# Substitutions in a nanobody designed against a Vibrio DUF1840 protein

The target is a DUF1840 domain-containing protein from Vibrio.

Target sequence, possibly a single domain: MLVKFSCKSYSNIIMFHDIASHMLKMMGQSTNIPGVIEAEDVPSALEHLQQSLKHESDLPEIESFEDDEDVMGNAVSLKNRALPLIELLSAASRDKCDVMWDKE

Starting nanobody, numbered sequentially rather than by an antibody scheme: QVQLQESGGGLVQAGGSLRLSCTASGRIDSDLIMGWFRQAPGKDREFVAAIMLRGGSADNAGSVKGRFTISRDNAKNTVYLQMNSLKPEDTAVYYCAAIDSGFAFSEVFIDYWGQGTQVTVSS

The predicted pose of the binder on its target:
Amino acid sequence: MLVKFSCKSYSNIIMFHDIASHMLKMMGQSTNIPGVIEAEDVPSALEHLQQSLKHESDLPEIESFEDDEDVMGNAVSLKNRALPLIELLSAASRDKCDVMWDKE
Amino acid sequence: QVQLQESGGGLVQAGGSLRLSCTASGRIDSDLIMGWFRQAPGKDREFVAAIMLRGGSADNAGSVKGRFTISRDNAKNTVYLQMNSLKPEDTAVYYCAAIDSGFAFSEVFIDYWGQGTQVTVSS
């Protein structure tokens, strides 16, 4: 099943359901589909996602050695795979737009 | 680097079927997500279907559910779009798309595009 994230100021982001649910938990949100983050709460959701991605990656001291390909590869893969959603939330935060998700 | 080659487009009567193929060549990562977008004349490009090559998780856009099926053959680095019960509204250029890192299939974050194949459904 595919889940579509949308806001007024960015392209739609489509994710497989298991990944979308994991991202929603990392944003501090309900995993119910459909759902919405009101514009005033978007900055907080973005911050929670970024903090959660940092904690779910490998050890913090390994992150300070960002040039280590093996460890950085795992952390970069997780963060890079979330980058489209981070950019959608960032755009919505700047433009003060609601963020919505629903089944595609 | 990945290159995508579509095939299987053409002219078909409404109610008919076509099968599109997309073969990936070059350095293929097992984390590749492949899929299809389409663009009708004068309209925005829209998502059609995606499949994760790892594990084979697949789904379609709501507008084509029950009619279109995406599948894969990893030995050939090929994905297929089986299109059944075709309607004139399905007329578009169909683009194969791939992303080799990420959880999201987004037009803005597609790493590789095919050149497109025309599908025309006559009434």

All structures and effects on binding described here are computational predictions, not measurements.

## Ala50 to Gly

Changing Ala50 to Gly in CDR2 is predicted to be neutral. Both residues only graze target Phe16, so the methyl group probably contributes little, although binder Ser57 loses its packing against that ring. The starting design remains the parent sequence.

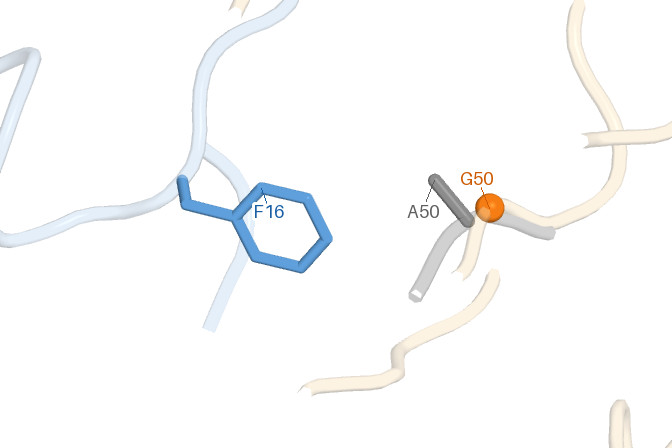
Ala50 to Gly near target Phe16, with the old side chain in gray, the new one in orange and target residues in blue. In every panel, a dashed line is a polar contact in that particular model; the discussion ignores those that don't recur across predictions.

## Ser57 to His and Ala104 to Leu

The mutant combining Ser57 to His in CDR2 with Ala104 to Leu in CDR3 ranks far lower and is discarded. In the parent sequence, Ser57 rests against target Phe16, and Ala104 against target Met15 and Pro84. The larger side chains may crowd these sites, but the mutant cannot be placed reliably on the target, and neither substitution can be singled out.

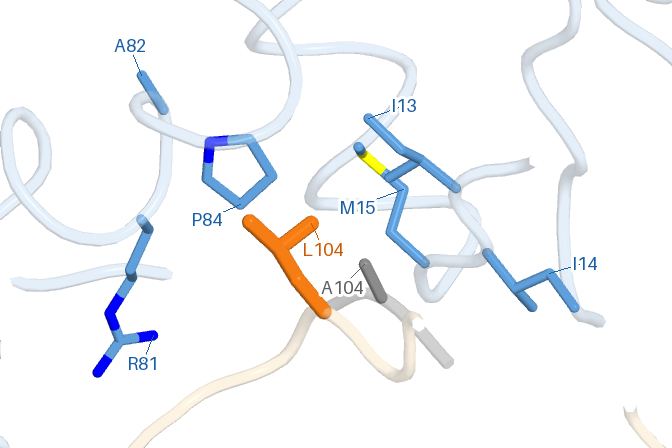
Ala104 to Leu, with target Ile13, Met15 and Pro84.

## Ile33 to Met and Ser101 to Asn

Together, Ile33 to Met in CDR1 and Ser101 to Asn in CDR3 are favored by the calculation. Ile33 only brushes target Phe16, whereas the longer, flexible methionine packs against it. Position 101 trades a marginal contact with target Arg81 for one with Ser77. Better coverage of the aromatic ring is a plausible explanation, though the individual effects are unresolved. Both substitutions enter the parent sequence.

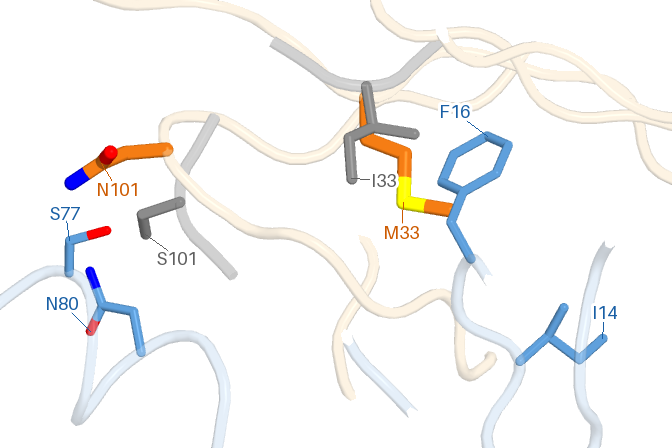
Ile33 to Met and Ser101 to Asn, with target Phe16, Ser77 and Asn80.

## Gly102 to Ser

Gly102 to Ser in CDR3 is predicted to be beneficial and is carried forward. Glycine has no persistent target contact, while serine hydrogen-bonds to the backbone of target Arg81. That arginine also gains a salt bridge with binder Asp31 and a backbone hydrogen bond with binder Phe103, and binder Ala104 now packs against target Ile13. Serine may settle the loop against the helix, outweighing a lost hydrogen bond between binder Asp59 and the target Leu2 backbone.

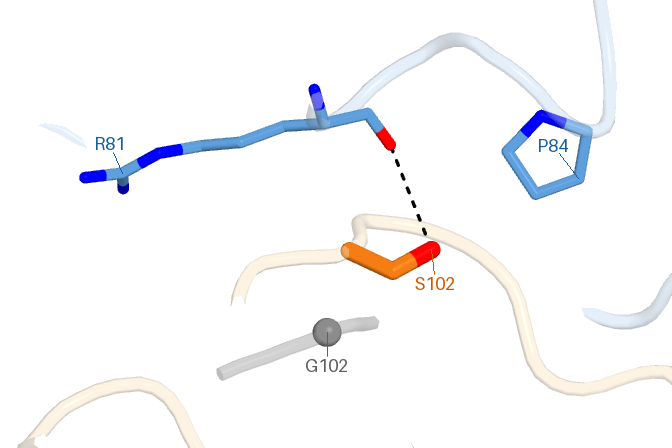
Gly102 to Ser, with target Arg81 and Pro84.

## Arg54 to Gly

The calculation disfavors Arg54 to Gly in CDR2, and arginine is retained. Neither residue touches the target consistently, so the contacts do not explain the result. Removing a positive charge near an acidic target loop, or making CDR2 more flexible, could contribute.

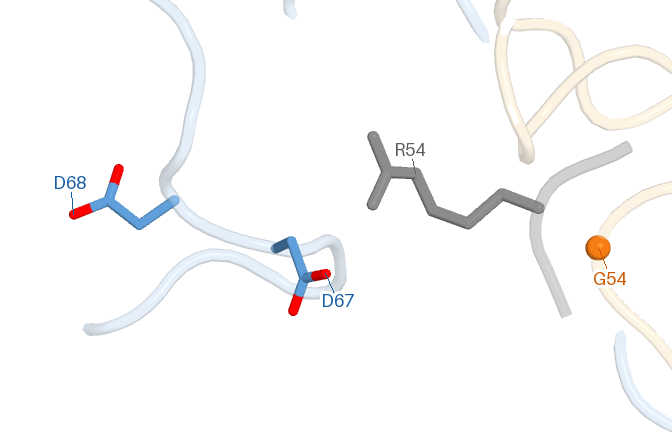
Arg54 to Gly, with target Asp67 and Asp68.

## Met52 to Leu

Met52 to Leu in CDR2 ranks lower and is not adopted. Both side chains pack against target Phe16, but the mutant loses the contacts of binder Phe103 with target Leu78 and of binder Ala104 with target Ile13. The branched leucine may shift how the neighboring CDR3 sits.

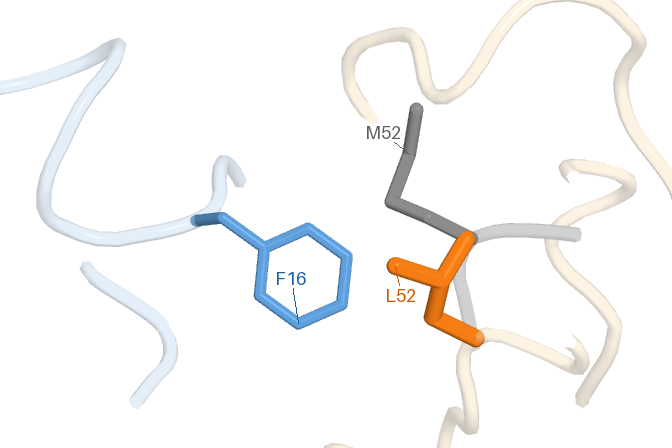
Met52 to Leu beside target Phe16.

## Ala104 to Gly

Replacing Ala104 with Gly in CDR3 leaves the ranking essentially unchanged. Alanine packs against target Ile13, Met15 and Pro84, whereas glycine only skims these residues, Ile14 and Arg81. The salt bridge from binder Asp31 to target Arg81 also disappears, suggesting that neither it nor the methyl group is essential. The parent sequence keeps alanine.

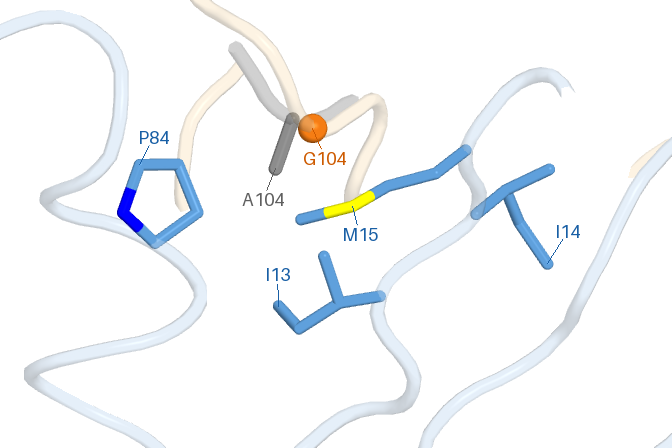
Ala104 to Gly among target Ile13, Ile14, Met15 and Pro84.

## Asp59 to Ser

Asp59 to Ser in CDR2 is predicted to be strongly deleterious and is rejected. Aspartate hydrogen-bonds to the backbone of target Met1 and packs against Leu2. Serine touches Leu2 and Phe16 but lacks that bond. The backbone hydrogen bond between binder Gly62 and target Glu104 is also lost, as is the packing of binder Phe103 against target Ala82. The carboxylate may therefore anchor the nanobody at the target's amino terminus.

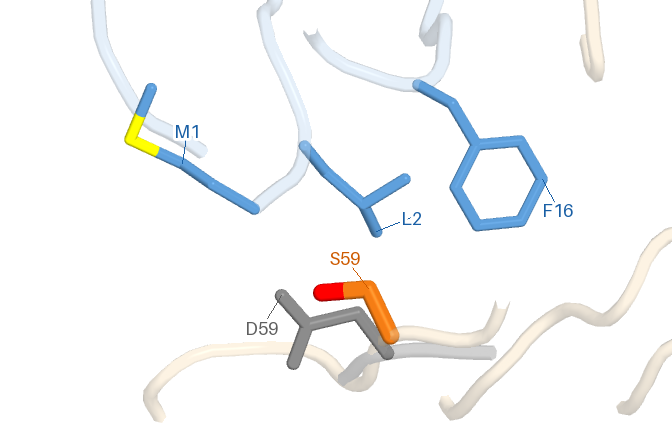
Asp59 to Ser, with target Met1, Leu2 and Phe16.

## Arg27 to Asn and Phe105 to His

Pairing Arg27 to Asn in CDR1 with Phe105 to His in CDR3 lowers the ranking sharply, and neither is kept. In the parent sequence, Arg27 has no stable target contact, while Phe105 forms a backbone hydrogen bond with Ile14 on a target strand. A more polar ring might disturb this pairing, but the mutant has no dependable binding geometry from which to assign a cause.

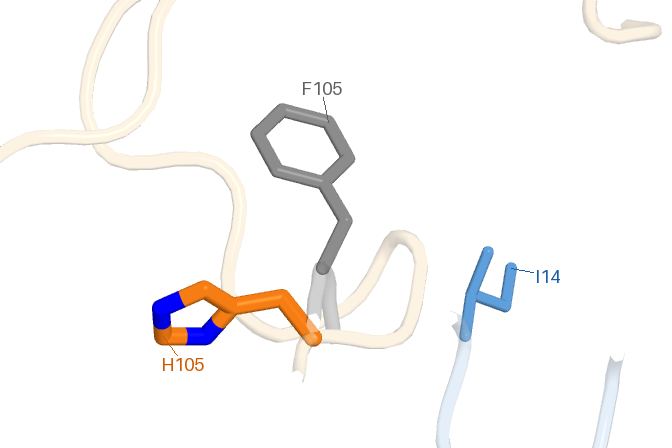
Phe105 to His beside target Ile14.

## Met33 to Pro and Phe103 to Ser

Met33 to Pro in CDR1, combined with Phe103 to Ser in CDR3, is strongly disfavored and is dropped. Phe103 lies among target Ile19, Met23, Leu78, Arg81 and Ala82 and bonds to the Arg81 backbone, whereas serine retains only packing against Arg81. Proline gives up the contact with target Phe16, which binder Ala50 picks up. Binder Asp31, Ala104 and Val108 also lose contacts. Emptying a largely hydrophobic pocket is probably costly, although proline may share responsibility.

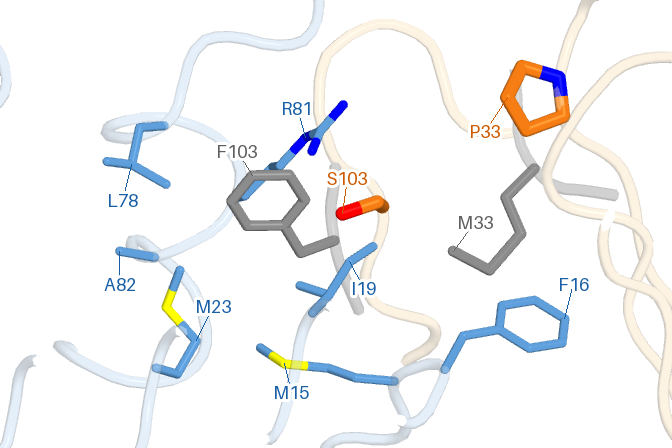
Met33 to Pro and Phe103 to Ser, with target Phe16, Ile19, Met23, Leu78, Arg81 and Ala82.

## Phe105 to Ile and Ser106 to Ile

With Phe105 to Ile and Ser106 to Ile in CDR3, the mutant ranks below the parent sequence, which is retained. Ile105 preserves the backbone bond to target Ile14 and adds packing there. Ile106 extends serine's packing against target Ile13 to Tyr10, Ser11 and Pro84, but loses its hydrogen bond to the Asn12 backbone. Binder Val108 leaves target Ser11, while binder Ala50 and Asp59 gain contacts. The added packing may not compensate for losing the hydroxyl, the aromatic ring or both.

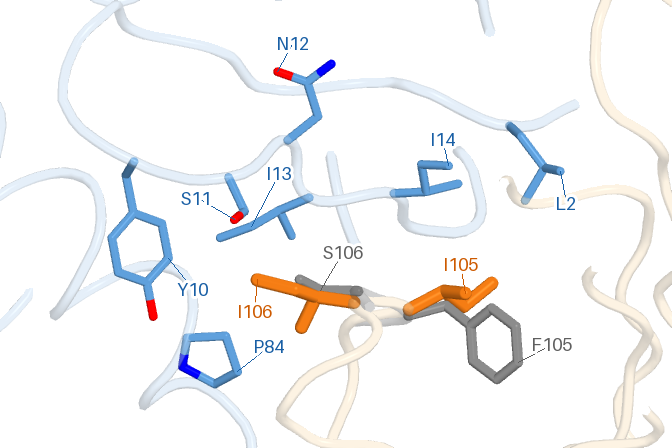
Phe105 to Ile and Ser106 to Ile, with target Tyr10, Ser11, Asn12, Ile13, Ile14 and Pro84.

## Ser57 to Val and Asp59 to Asn

The CDR2 substitutions Ser57 to Val and Asp59 to Asn are together predicted to be highly deleterious and are set aside. Ser57 contacts target Phe16, and Asp59 engages target Met1 and Leu2, but the mutant's placement is too uncertain to define new contacts. As with serine at position 59, removing the negative charge may matter, though valine's contribution is unknown.

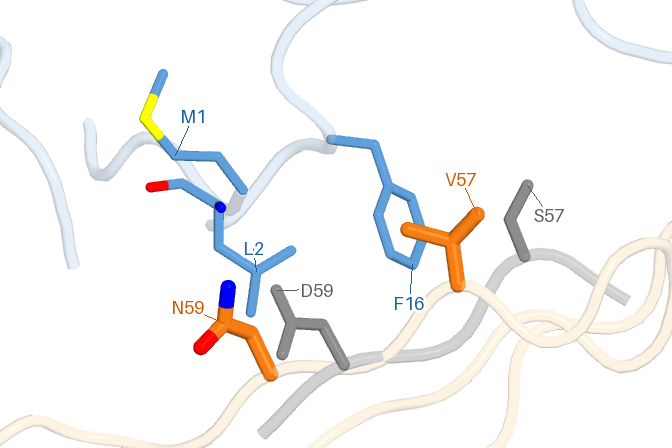
Ser57 to Val and Asp59 to Asn, with target Met1, Leu2 and Phe16.

## Asn101 to Ser and Ser106 to Ile

Reverting Asn101 to Ser while changing Ser106 to Ile, both in CDR3, gives a much lower ranking and is not pursued. In the parent sequence, Asn101 packs against target Val76, and Ser106 contacts target Ile13 and bonds to the Asn12 backbone. No reliable arrangement emerges for the mutant. Both mutants carrying Ile106 rank lower, which suggests a preference for serine without isolating it.

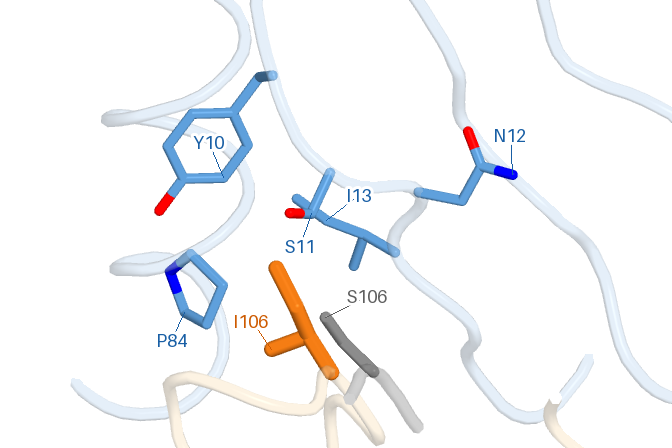
Ser106 to Ile, with target Tyr10, Ser11, Asn12, Ile13 and Pro84.

## Arg54 to Tyr

Arg54 to Tyr in CDR2 is disfavored by the calculation, so arginine stays. Neither side chain holds a lasting target contact, though the salt bridge between binder Asp31 and target Arg81 is lost. Since both glycine and tyrosine rank lower, charge is a more likely explanation than size.

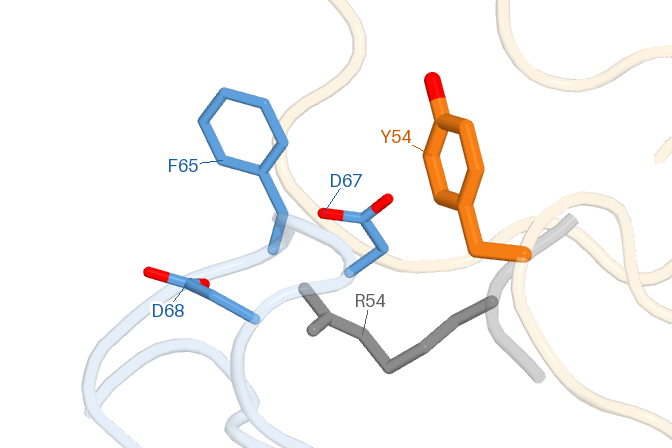
Arg54 to Tyr, with target Phe65, Asp67 and Asp68.

## Ala104 to Gln

Ala104 to Gln in CDR3 is predicted to be deleterious and is not kept. Glutamine maintains the packing against target Ile13, Met15 and Pro84 and adds hydrogen bonds to the backbones of target Arg81 and Leu85. Binder Asp59 also regains its bond to target Leu2. However, binder Phe103 loses target Met23 and Leu78, along with its backbone bond to Arg81. Given that glycine is tolerated, extra bulk at position 104 probably displaces its neighbor.

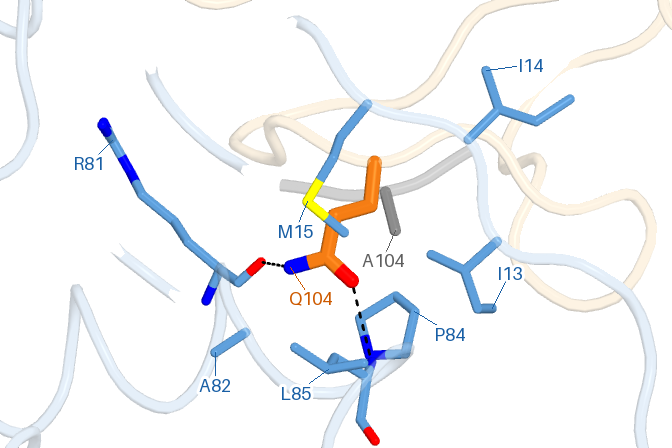
Ala104 to Gln, with target Ile13, Met15, Arg81, Pro84 and Leu85.

## Ser57 to Asn and Phe103 to Leu

The mutant carrying Ser57 to Asn in CDR2 and Phe103 to Leu in CDR3 ranks higher and becomes the parent sequence. Asparagine, like serine, packs against target Phe16. Leucine preserves the contacts with target Ile19, Met23, Arg81 and Ala82, including the backbone bond, and exchanges target Leu78 for Leu59 and Phe65. An aliphatic side chain may fit this pocket better, but neither substitution is tested alone.

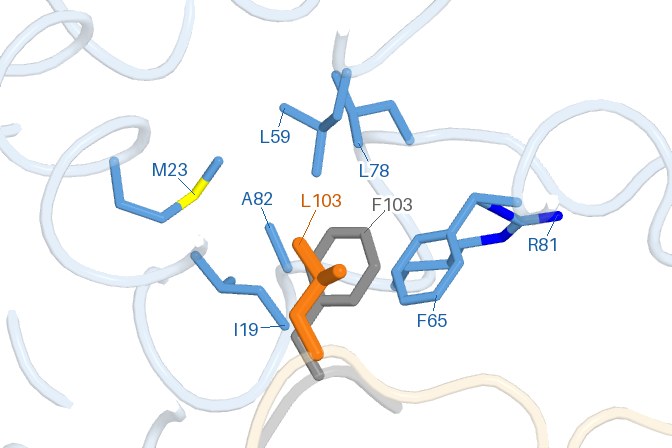
Phe103 to Leu among target Ile19, Met23, Leu59, Phe65, Leu78, Arg81 and Ala82.

## Met52 to Phe and Phe109 to Ile

Combining Met52 to Phe in CDR2 with Phe109 to Ile in CDR3 is disfavored, and the parent sequence stands. Phe52 keeps the contact with target Phe16 and adds Ile19. Phe109 spans target Tyr10, Leu83, Pro84 and Glu87, whereas isoleucine reaches only Pro84. The reduced coverage could explain the result, as could the loss of methionine, whose replacement by leucine also ranks lower.

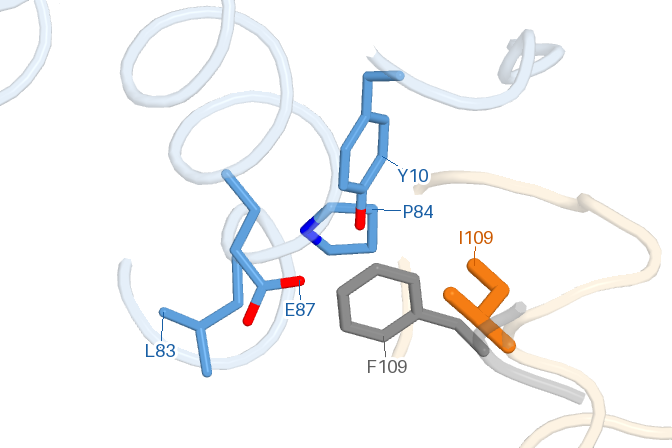
Phe109 to Ile, with target Tyr10, Leu83, Pro84 and Glu87.

## Asn57 to Arg

Asn57 to Arg in CDR2 is predicted to have little effect, and asparagine is retained. Arginine preserves the packing against target Phe16 and adds a salt bridge with Asp18. The costs of desolvating and ordering a long, charged side chain may offset this attraction.

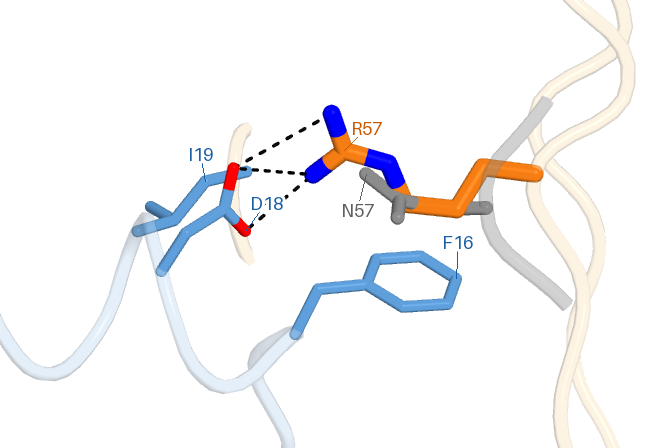
Asn57 to Arg, with target Phe16, Asp18 and Ile19.

## Arg27 to Ile and Asn101 to Asp

Arg27 to Ile in CDR1 with Asn101 to Asp in CDR3 ranks level with the parent sequence, which is unchanged. Position 27 loses a glancing contact with target Val71. Position 101 exchanges packing against target Val76 for slight contact with Asn80 and Arg81. Both positions appear peripheral, unless opposing effects cancel.

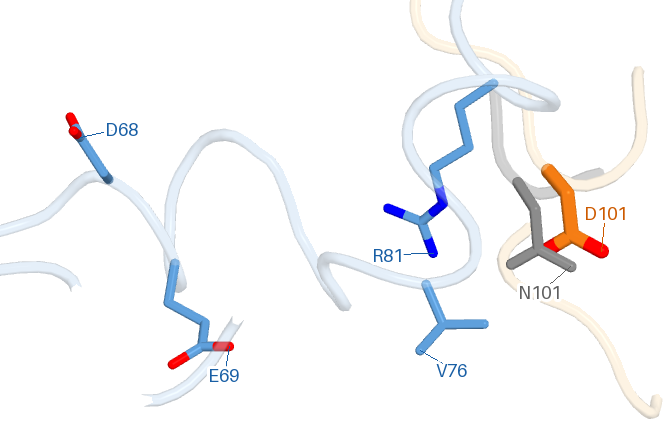
Asn101 to Asp, with target Asp68, Glu69, Val76 and Arg81.

## The final design and what the predictions favor

The best design carries Ile33 to Met, Ser57 to Asn, Ser101 to Asn, Gly102 to Ser and Phe103 to Leu. It ranks far above the starting nanobody, and its interface is predicted with moderate confidence.

Final sequence: QVQLQESGGGLVQAGGSLRLSCTASGRIDSDLMMGWFRQAPGKDREFVAAIMLRGGNADNAGSVKGRFTISRDNAKNTVYLQMNSLKPEDTAVYYCAAIDNSLAFSEVFIDYWGQGTQVTVSS

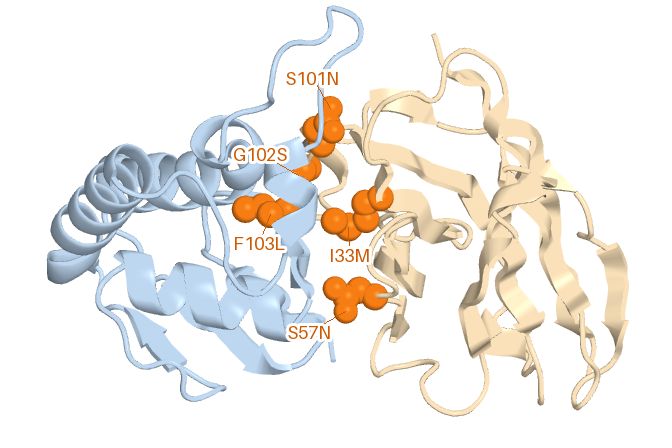
The final complex, with the target in pale blue, the nanobody in pale orange and side chains that differ from the start as orange spheres.

The predictions favor a CDR3 that combines hydrophobic packing with backbone hydrogen bonds. Binder position 103 suits a substantial nonpolar residue such as leucine, set among target Ile19, Met23, Leu59 and Phe65. Serine is preferred to glycine at 102, although its hydrogen bond to target Arg81 is not evident in the final complex. Position 104 is best kept small. Binder Phe105 and Ser106 bond to the backbones of target Ile14 and Asn12, and binder Phe109 covers the patch around target Tyr10 and Pro84. Support for these last three residues comes only from double mutants.

Outside CDR3, the calculation favors methionines at binder positions 33 and 52 against target Phe16, and aspartate at 59 beside target Met1. Arginine is preferred at 54, where it forms a salt bridge with target Asp68 in the final complex, though binder Asp31 lies close to that same negative charge. The framework adds packing from Phe47 against target Leu2, Ile14 and Glu104, and a backbone bond from Gly62 to Glu104.

The predictions argue against removing the charges at binder positions 54 and 59, placing a small polar residue at 103 or enlarging 104. An added hydrogen bond or salt bridge does not by itself improve predicted binding, particularly when it comes at the expense of packing nearby.